# A minibinder interface on a Lachnospiraceae DUF7768 domain-containing protein

Target sequence: MLSGKKAYICSPLSAPEAREIHHNMYMARLYMGQMQLLYNCRAFAAHAYLPWMLDDSIPEERETALRIGLELMDLCSVLIICGRRVSSGMKGEIKEAFSRNMDVYWYDSEERPSELTAVQSWREEWDAL

Starting binder, 89 residues: SDEEKKDLEELKKNIMKAAKKFFNSDKELEELRKAFQAAFEEADDDDDDDEEEARALAAYEATQIVMREADKSFEEIREERIEYRRRRQ

Folding the sequences together gives this model.
């Protein structure tokens, strides 16, 4: 299913408080490790590292970050949605993955045991985001 | 400016190079994953609490290994970017 594949981690980043952003960056790294351990899937979360080097309040840097995300998707055959819900920032990445015919999965790490579920198609509730 | 665009393009190139290296450097992690999985499967699974603890420990250790490998790939780029911004202030 995911074994031996390269995946793009899609999970929350932006939040009102800096501590929430740092938590989201940490969670993105945790998802990378969990995909490797549980599914033998080499997964990468660009948003865990890009804030170290790029400031999204600067238009040219935000554009550069978006281009990096698109180029990273070119290296991947899978997008993995991580977390309990989809944010507006995640919406664009999921839409892009479907337009590229990537395999899309949802990983719910808060269930016991953790669940990985195929997402067959775009969901209507995401249109409102 | 043209110079800022060139600097950002070089930064993107370096970030992509680091990400590609990360995607291609999974040999050591694969061996570690195999060792953890073998130990996990040998663990007594008669007790759900022990199994949950083993899974949590394995996930934590895998996270630390993956995080360290990824951090190393971007640490030099981060340091160069911090210095670049300092010079421009």
């Amino acid at each position: 299913m995911l074994s031996g594949k390269k995946a793009y981690i899609c999970s929350p980043l932006s939040a009102p408080e800096a501590r929430e952003i740092h938590h989201n960056m940490y969670m993105a790294r945790l998802y990378m490790g969990q995909m490797q351990l549980l599914y033998n899937c080499r997964a990468f979360a660009a948003h865990a590292y890009l804030p170290w080097m790029l400031d999204d309040s600067i238009p040219e840097e935000r554009e550069t970050a978006l281009r990096i995300g698109l180029e990273l998707m070119d290296l991947c055959s899978v997008l993995i949605i991580c977390g309990r819900r989809v944010s507006s920032g995640m919406k664009g990445e999921i839409k892009e993955a479907f337009s590229r015919n990537m395999d899309v999965y949802w990983y719910d790490s808060e269930e016991r045991p953790s669940e990985l579920t195929a997402v067959q198609s775009w969901r209507e509730e995401w249109d409102a985001l | 400016s043209d110079e800022e665009k060139k600097d950002l393009e070089e930064l993107k190139k370096n970030i992509m190079k680091a990400a590609k290296k990360f995607f291609n450097s999974d040999k050591e992690l694969e061996e570690l994953r195999k060792a953890f999985q073998a130990a996990f499967e040998e663990a007594d699974d008669d007790d759900d609490d022990d199994e949950e603890e083993a899974r949590a420990l394995a996930a934590y250790e895998a996270t630390q290994i993956v995080m360290r490998e990824a951090d190393k790939s971007f640490e030099e780029i981060r340091e160069e970017r911090i210095e670049y911004r300092r010079r421009r202030q």

The site on this DUF7768 protein had a hydrophobic centre, including target M32, F44, Y49, L50, W52, M53, I68 and L72, bordered by charged K6, R29, R42, E61, R67 and E71. Two binder helices lay across it. All structures and effects on binding described here were computed, and none was measured.

## Helix 1 and the centre of the site

Compared with the starting design, L8->K/F23->W/S25->E was computed to be negative for binding. In helix 1, K8 lost the leucine's contact with target E60, and E25 gave up a backbone hydrogen bond to target R42. W23 added contact with target L72 and a hydrogen bond to the R42 backbone, which apparently did not compensate.

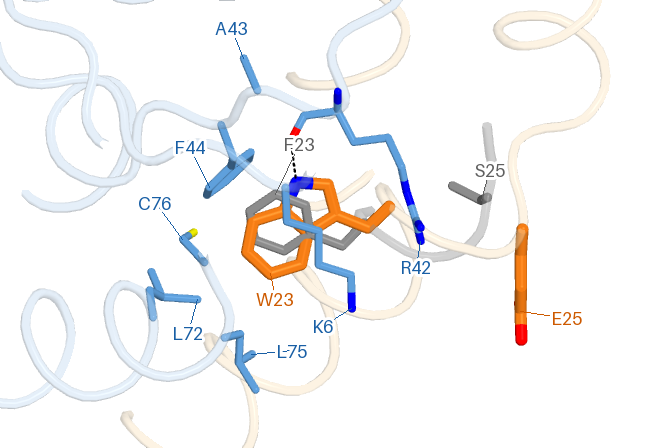
F23->W and S25->E near target K6, R42 and F44, with old side chains gray, new ones orange and target residues blue. These views use one predicted model apiece and draw its polar contacts as dashes; some don't hold up in repeat predictions, and the text doesn't count them.

L8->F/R78->K was a predicted loss for binding. Binder F8 reached target L54 as well as E60 and E61, while K78 in helix 2 rested against target W52 as the arginine had. These contacts did not explain the loss.

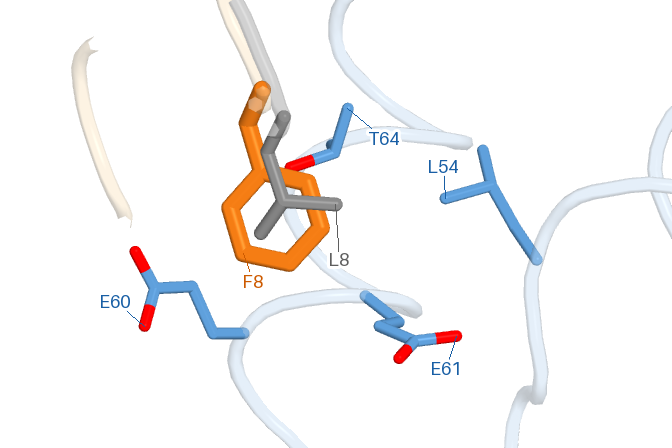
L8->F beside target L54, E60, E61 and T64.

For M16->D/F22->D, the computed verdict was strongly destabilizing, with no reliable placement of the binder. Binder M16 had touched target E71 and L72, and F22 had nestled among M32, R42, A43 and F44. Burying carboxylates against these largely nonpolar surfaces was probably costly.

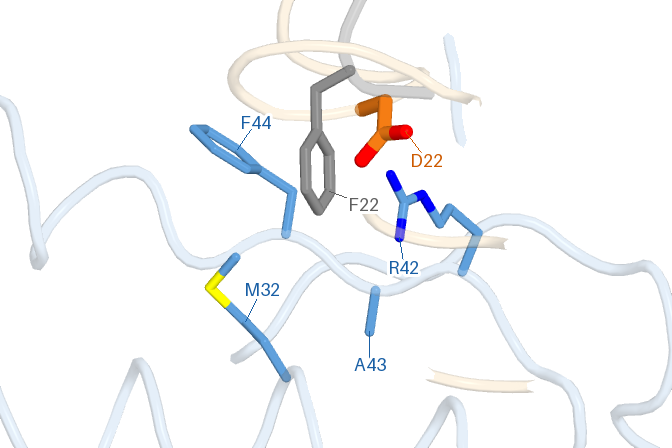
F22->D, overlaid on the earlier pose, with target M32, R42, A43 and F44.

Introduced into the starting design, A19->K/E30->M/R85->Q greatly loosened predicted binding and left the pose uncertain. Binder A19 had grazed target F44 and L72, where a long, charged lysine may not fit. Q85 could not keep the arginine's salt bridge to target E61, and binder E30 had made no lasting contact.

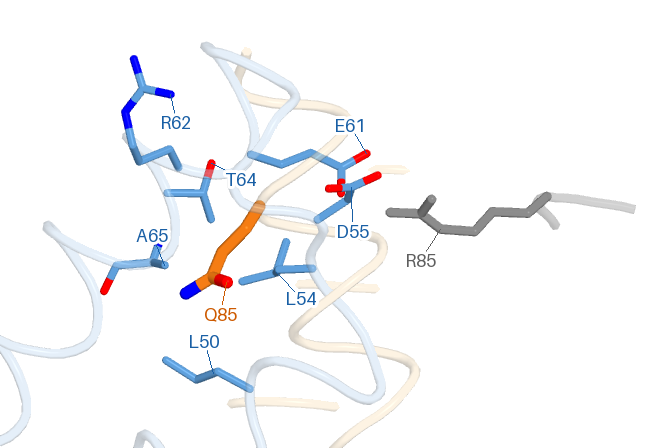
R85->Q, overlaid on the earlier pose, near target D55, E61 and R62.

## The polar border

Given I15->M/D49->T/D71->N, the model expected much weaker binding. Binder M15 kept the contacts with target L50, M53 and I68, and binder position 49 stayed off the interface. N71 still hydrogen-bonded to target Y49 but lost the salt bridge to R29, suggesting that the charge mattered.

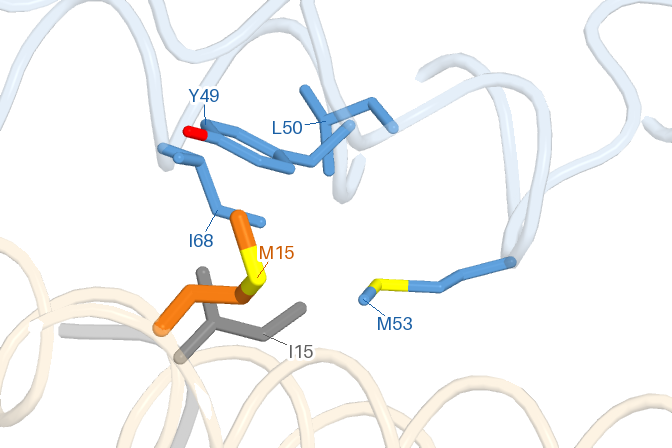
I15->M among target Y49, L50, M53 and I68.

Against the starting design, R33->L/R78->F was computed to be unfavorable. Binder L33 touched target Q36 but could not replace the arginine's hydrogen bond to N40. F78 stayed against target W52, while binder F74 lost contact with that ring. Either loss may have contributed.

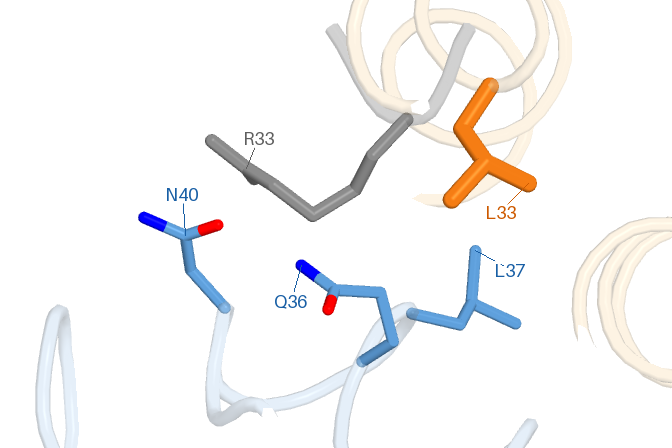
R33->L beside target Q36, L37 and N40.

L8->I/R81->L was a large predicted loss, and no dependable pose emerged. Binder R81 had lain against target M53, hydrogen-bonded to its backbone and paired with E61. Leucine can make neither polar interaction, a likelier cause than the modest reshaping of binder L8 beside target E60 and E61.

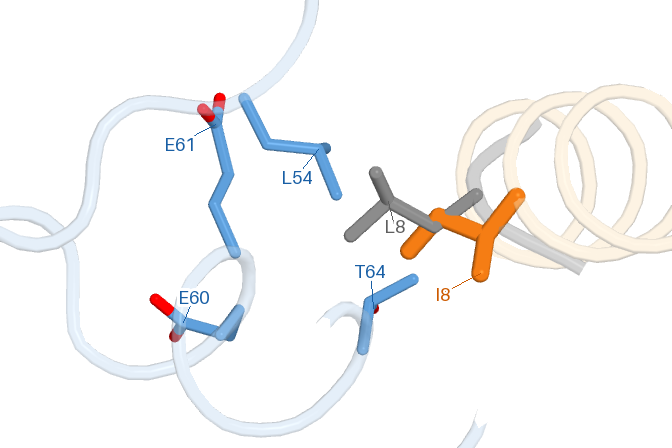
L8->I near target L54, E60, E61 and T64.

The computed verdict on F23->M/R33->T was stabilizing. Binder M23 touched only target K6 and F44, a smaller patch than the phenylalanine had covered. T33 hydrogen-bonded to both the side chain and backbone of target Q36, and binder N24 and Q37 gained hydrogen bonds too. These polar contacts may have outweighed the lost packing. Both changes were carried forward in the best design so far.

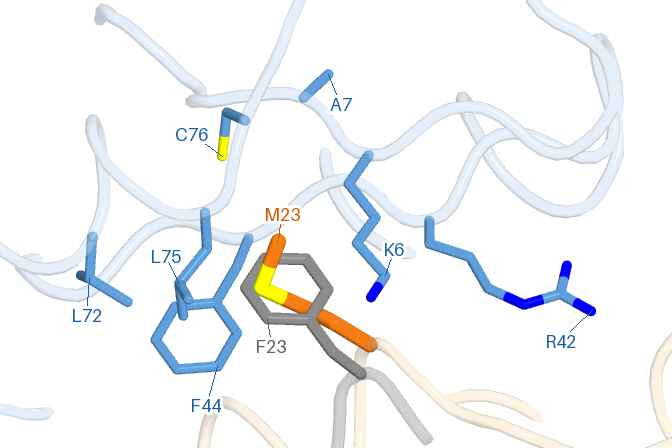
F23->M near target K6, R42, F44 and L75.

## The surface around target F44 and Y49

Built into the best design so far, F22->L/M23->N/F74->P sharply weakened modelled binding, leaving no credible pose. All three original binder residues had touched target F44, and F74 had also met Y49 and W52. The changes removed two aromatic rings from this cluster, and proline probably disturbed helix 2.

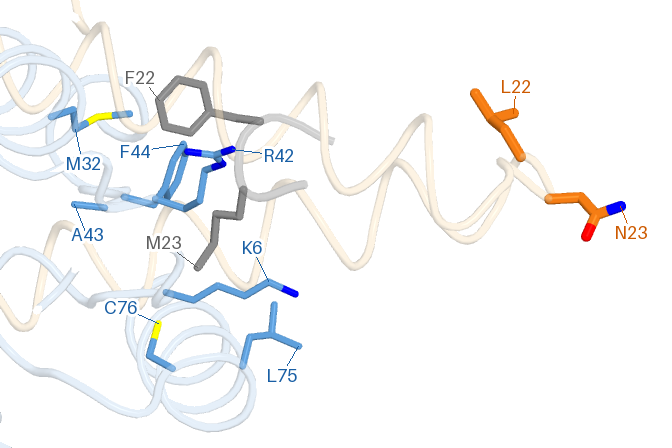
F22->L and M23->N, overlaid on the earlier pose, near target K6, M32 and F44.

With M23->K/F36->M/F74->L, the model expected greatly diminished binding and could not settle on a pose. Binder K23 would put a positive charge near target K6, and L74 would offer less surface to the target's aromatic cluster. The binder's F36 ring, which had touched target L37, was also gone.

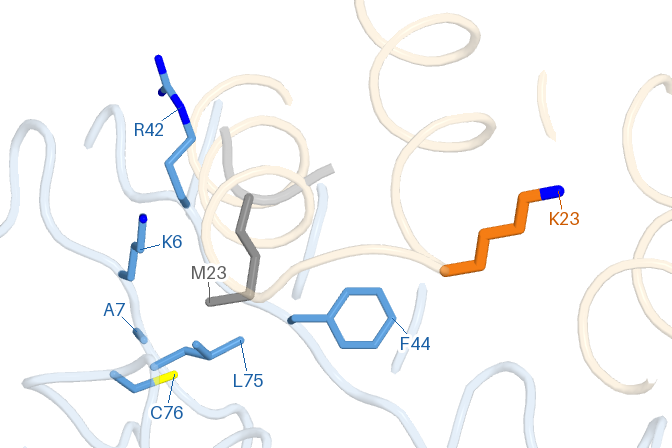
M23->K, overlaid on the earlier pose, near target K6, R42 and F44.

Relative to the best design so far, F36->Y/F74->R was computed to be strongly negative. Binder Y36 preserved the contact with target L37. R74 touched target W52 and M53 and hydrogen-bonded to the W52 backbone, but left F44 and Y49 as the pose shifted. A polar bond seemed a poor substitute for aromatic packing.

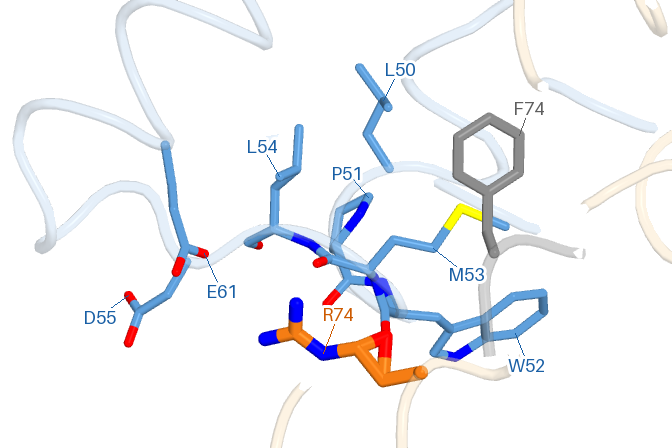
F74->R near target W52 and M53, with the old binder overlaid on the new pose.

M67->Q/D71->G was a predicted loss for binding. In helix 2, Q67 kept contact with target R29 but not M32. G71 gave up both the salt bridge to R29 and the hydrogen bond to target Y49, and glycine may also have made the helix less stable.

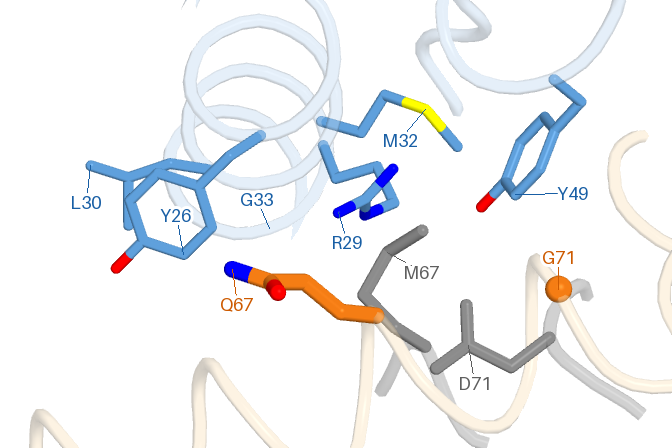
M67->Q and D71->G near target R29, M32 and Y49.

## The flanks and the M53 edge

For M16->L/F36->W/T63->D, the computed effect was stabilizing. Binder L16 kept the methionine's contacts with target I68, E71 and L72, while W36 had no persistent partner. D63, replacing a threonine that had only brushed the target, met Q36 and formed a salt bridge with R42. Binder D26 also paired with target K6. The new charge pairs were a plausible cause, though no change was tested alone. All three were carried forward.

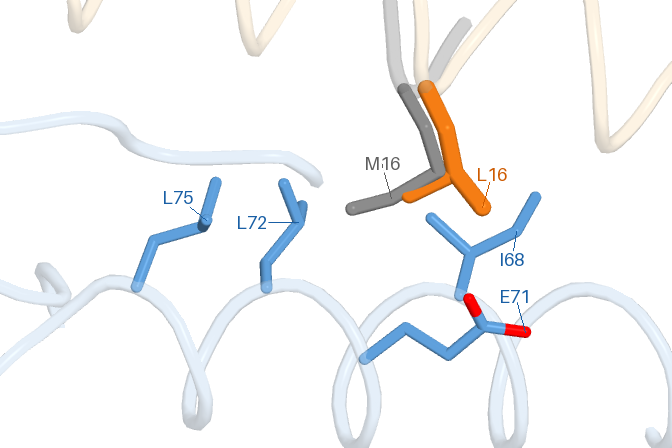
M16->L beside target I68, E71, L72 and L75.

Added to this new best design, K27->E/A59->F loosened predicted binding. Binder position 27 remained off the interface, while F59 made new contacts with target Y26, R29 and L30. However, the pose shifted, and binder S25 and D26 lost their links to target R42 and K6. The bulky ring may have displaced the binder.

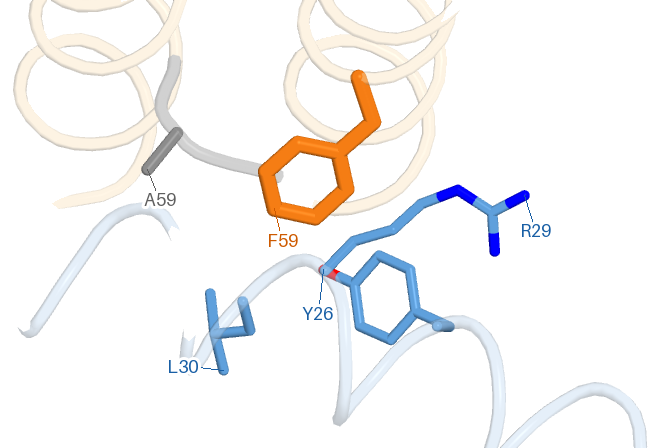
A59->F near target Y26, R29 and L30, with the old binder overlaid on the new pose.

Given Q64->L/R81->H/I82->E, the model expected far weaker binding. Binder positions 64 and 82 had no stable target contacts before or after. H81 only grazed target M53, losing the backbone hydrogen bond and the E61 salt bridge, probably because histidine is shorter and mostly uncharged.

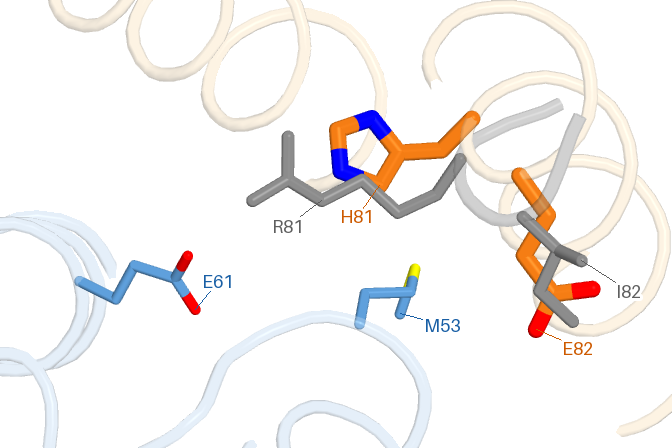
R81->H and I82->E with target M53 and E61.

Against the best design so far, F74->M/R81->H was computed to be strongly unfavorable. Binder M74 retained target F44 and Y49 but lost W52 and M53, and H81 again lacked the arginine's polar bonds. Both changes thus withdrew contact from target M53, and their shares could not be separated.

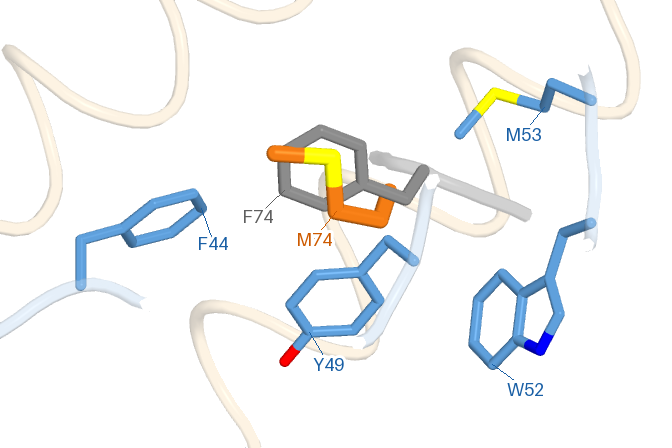
F74->M among target F44, Y49, W52 and M53.

## The complete interface

The best design overall carried M16->L/F23->M/R33->T/F36->W/T63->D. It was predicted to bind far better than the starting design, and its interface was modelled with confidence.

Final binder: SDEEKKDLEELKKNILKAAKKFMNSDKELEELTKAWQAAFEEADDDDDDDEEEARALAAYEADQIVMREADKSFEEIREERIEYRRRRQ

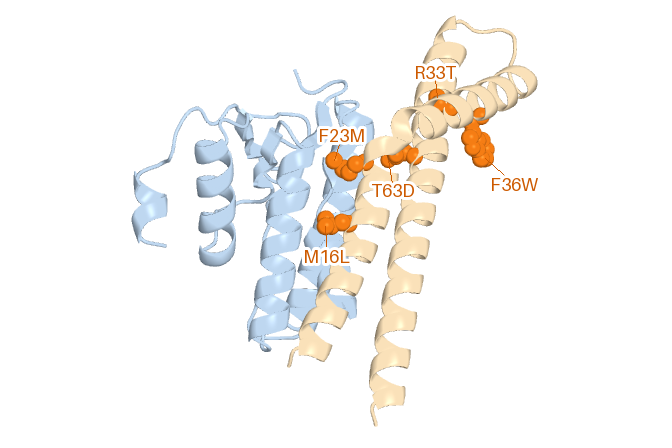
The final complex, with the target pale blue, the binder pale orange and side chains that differ from the start as orange spheres.

The predictions favored a hydrophobic centre held by complementary charges, although every variant combined changes, so individual roles remain inferences. At the centre, they favored phenylalanine at binder positions 22 and 74, flanking target F44, with F74 also covering Y49, W52 and M53. Nonpolar binder L8, I15, L16 and M23 and a small A19 completed this surface.

At the border, the favored design paired binder D71 with target R29 and Y49, D63 with R42, and D26 with K6. Binder R81 and R85 both reached target E61, with R81 also bonding to the M53 backbone.

The predictions argued against charges in the hydrophobic centre, replacing binder F22, F74 or R81, and neutralizing D71. Extra bulk also appeared unhelpful: variants with larger rings at binder positions 8, 23 or 59 gained local contacts yet had weaker predicted binding.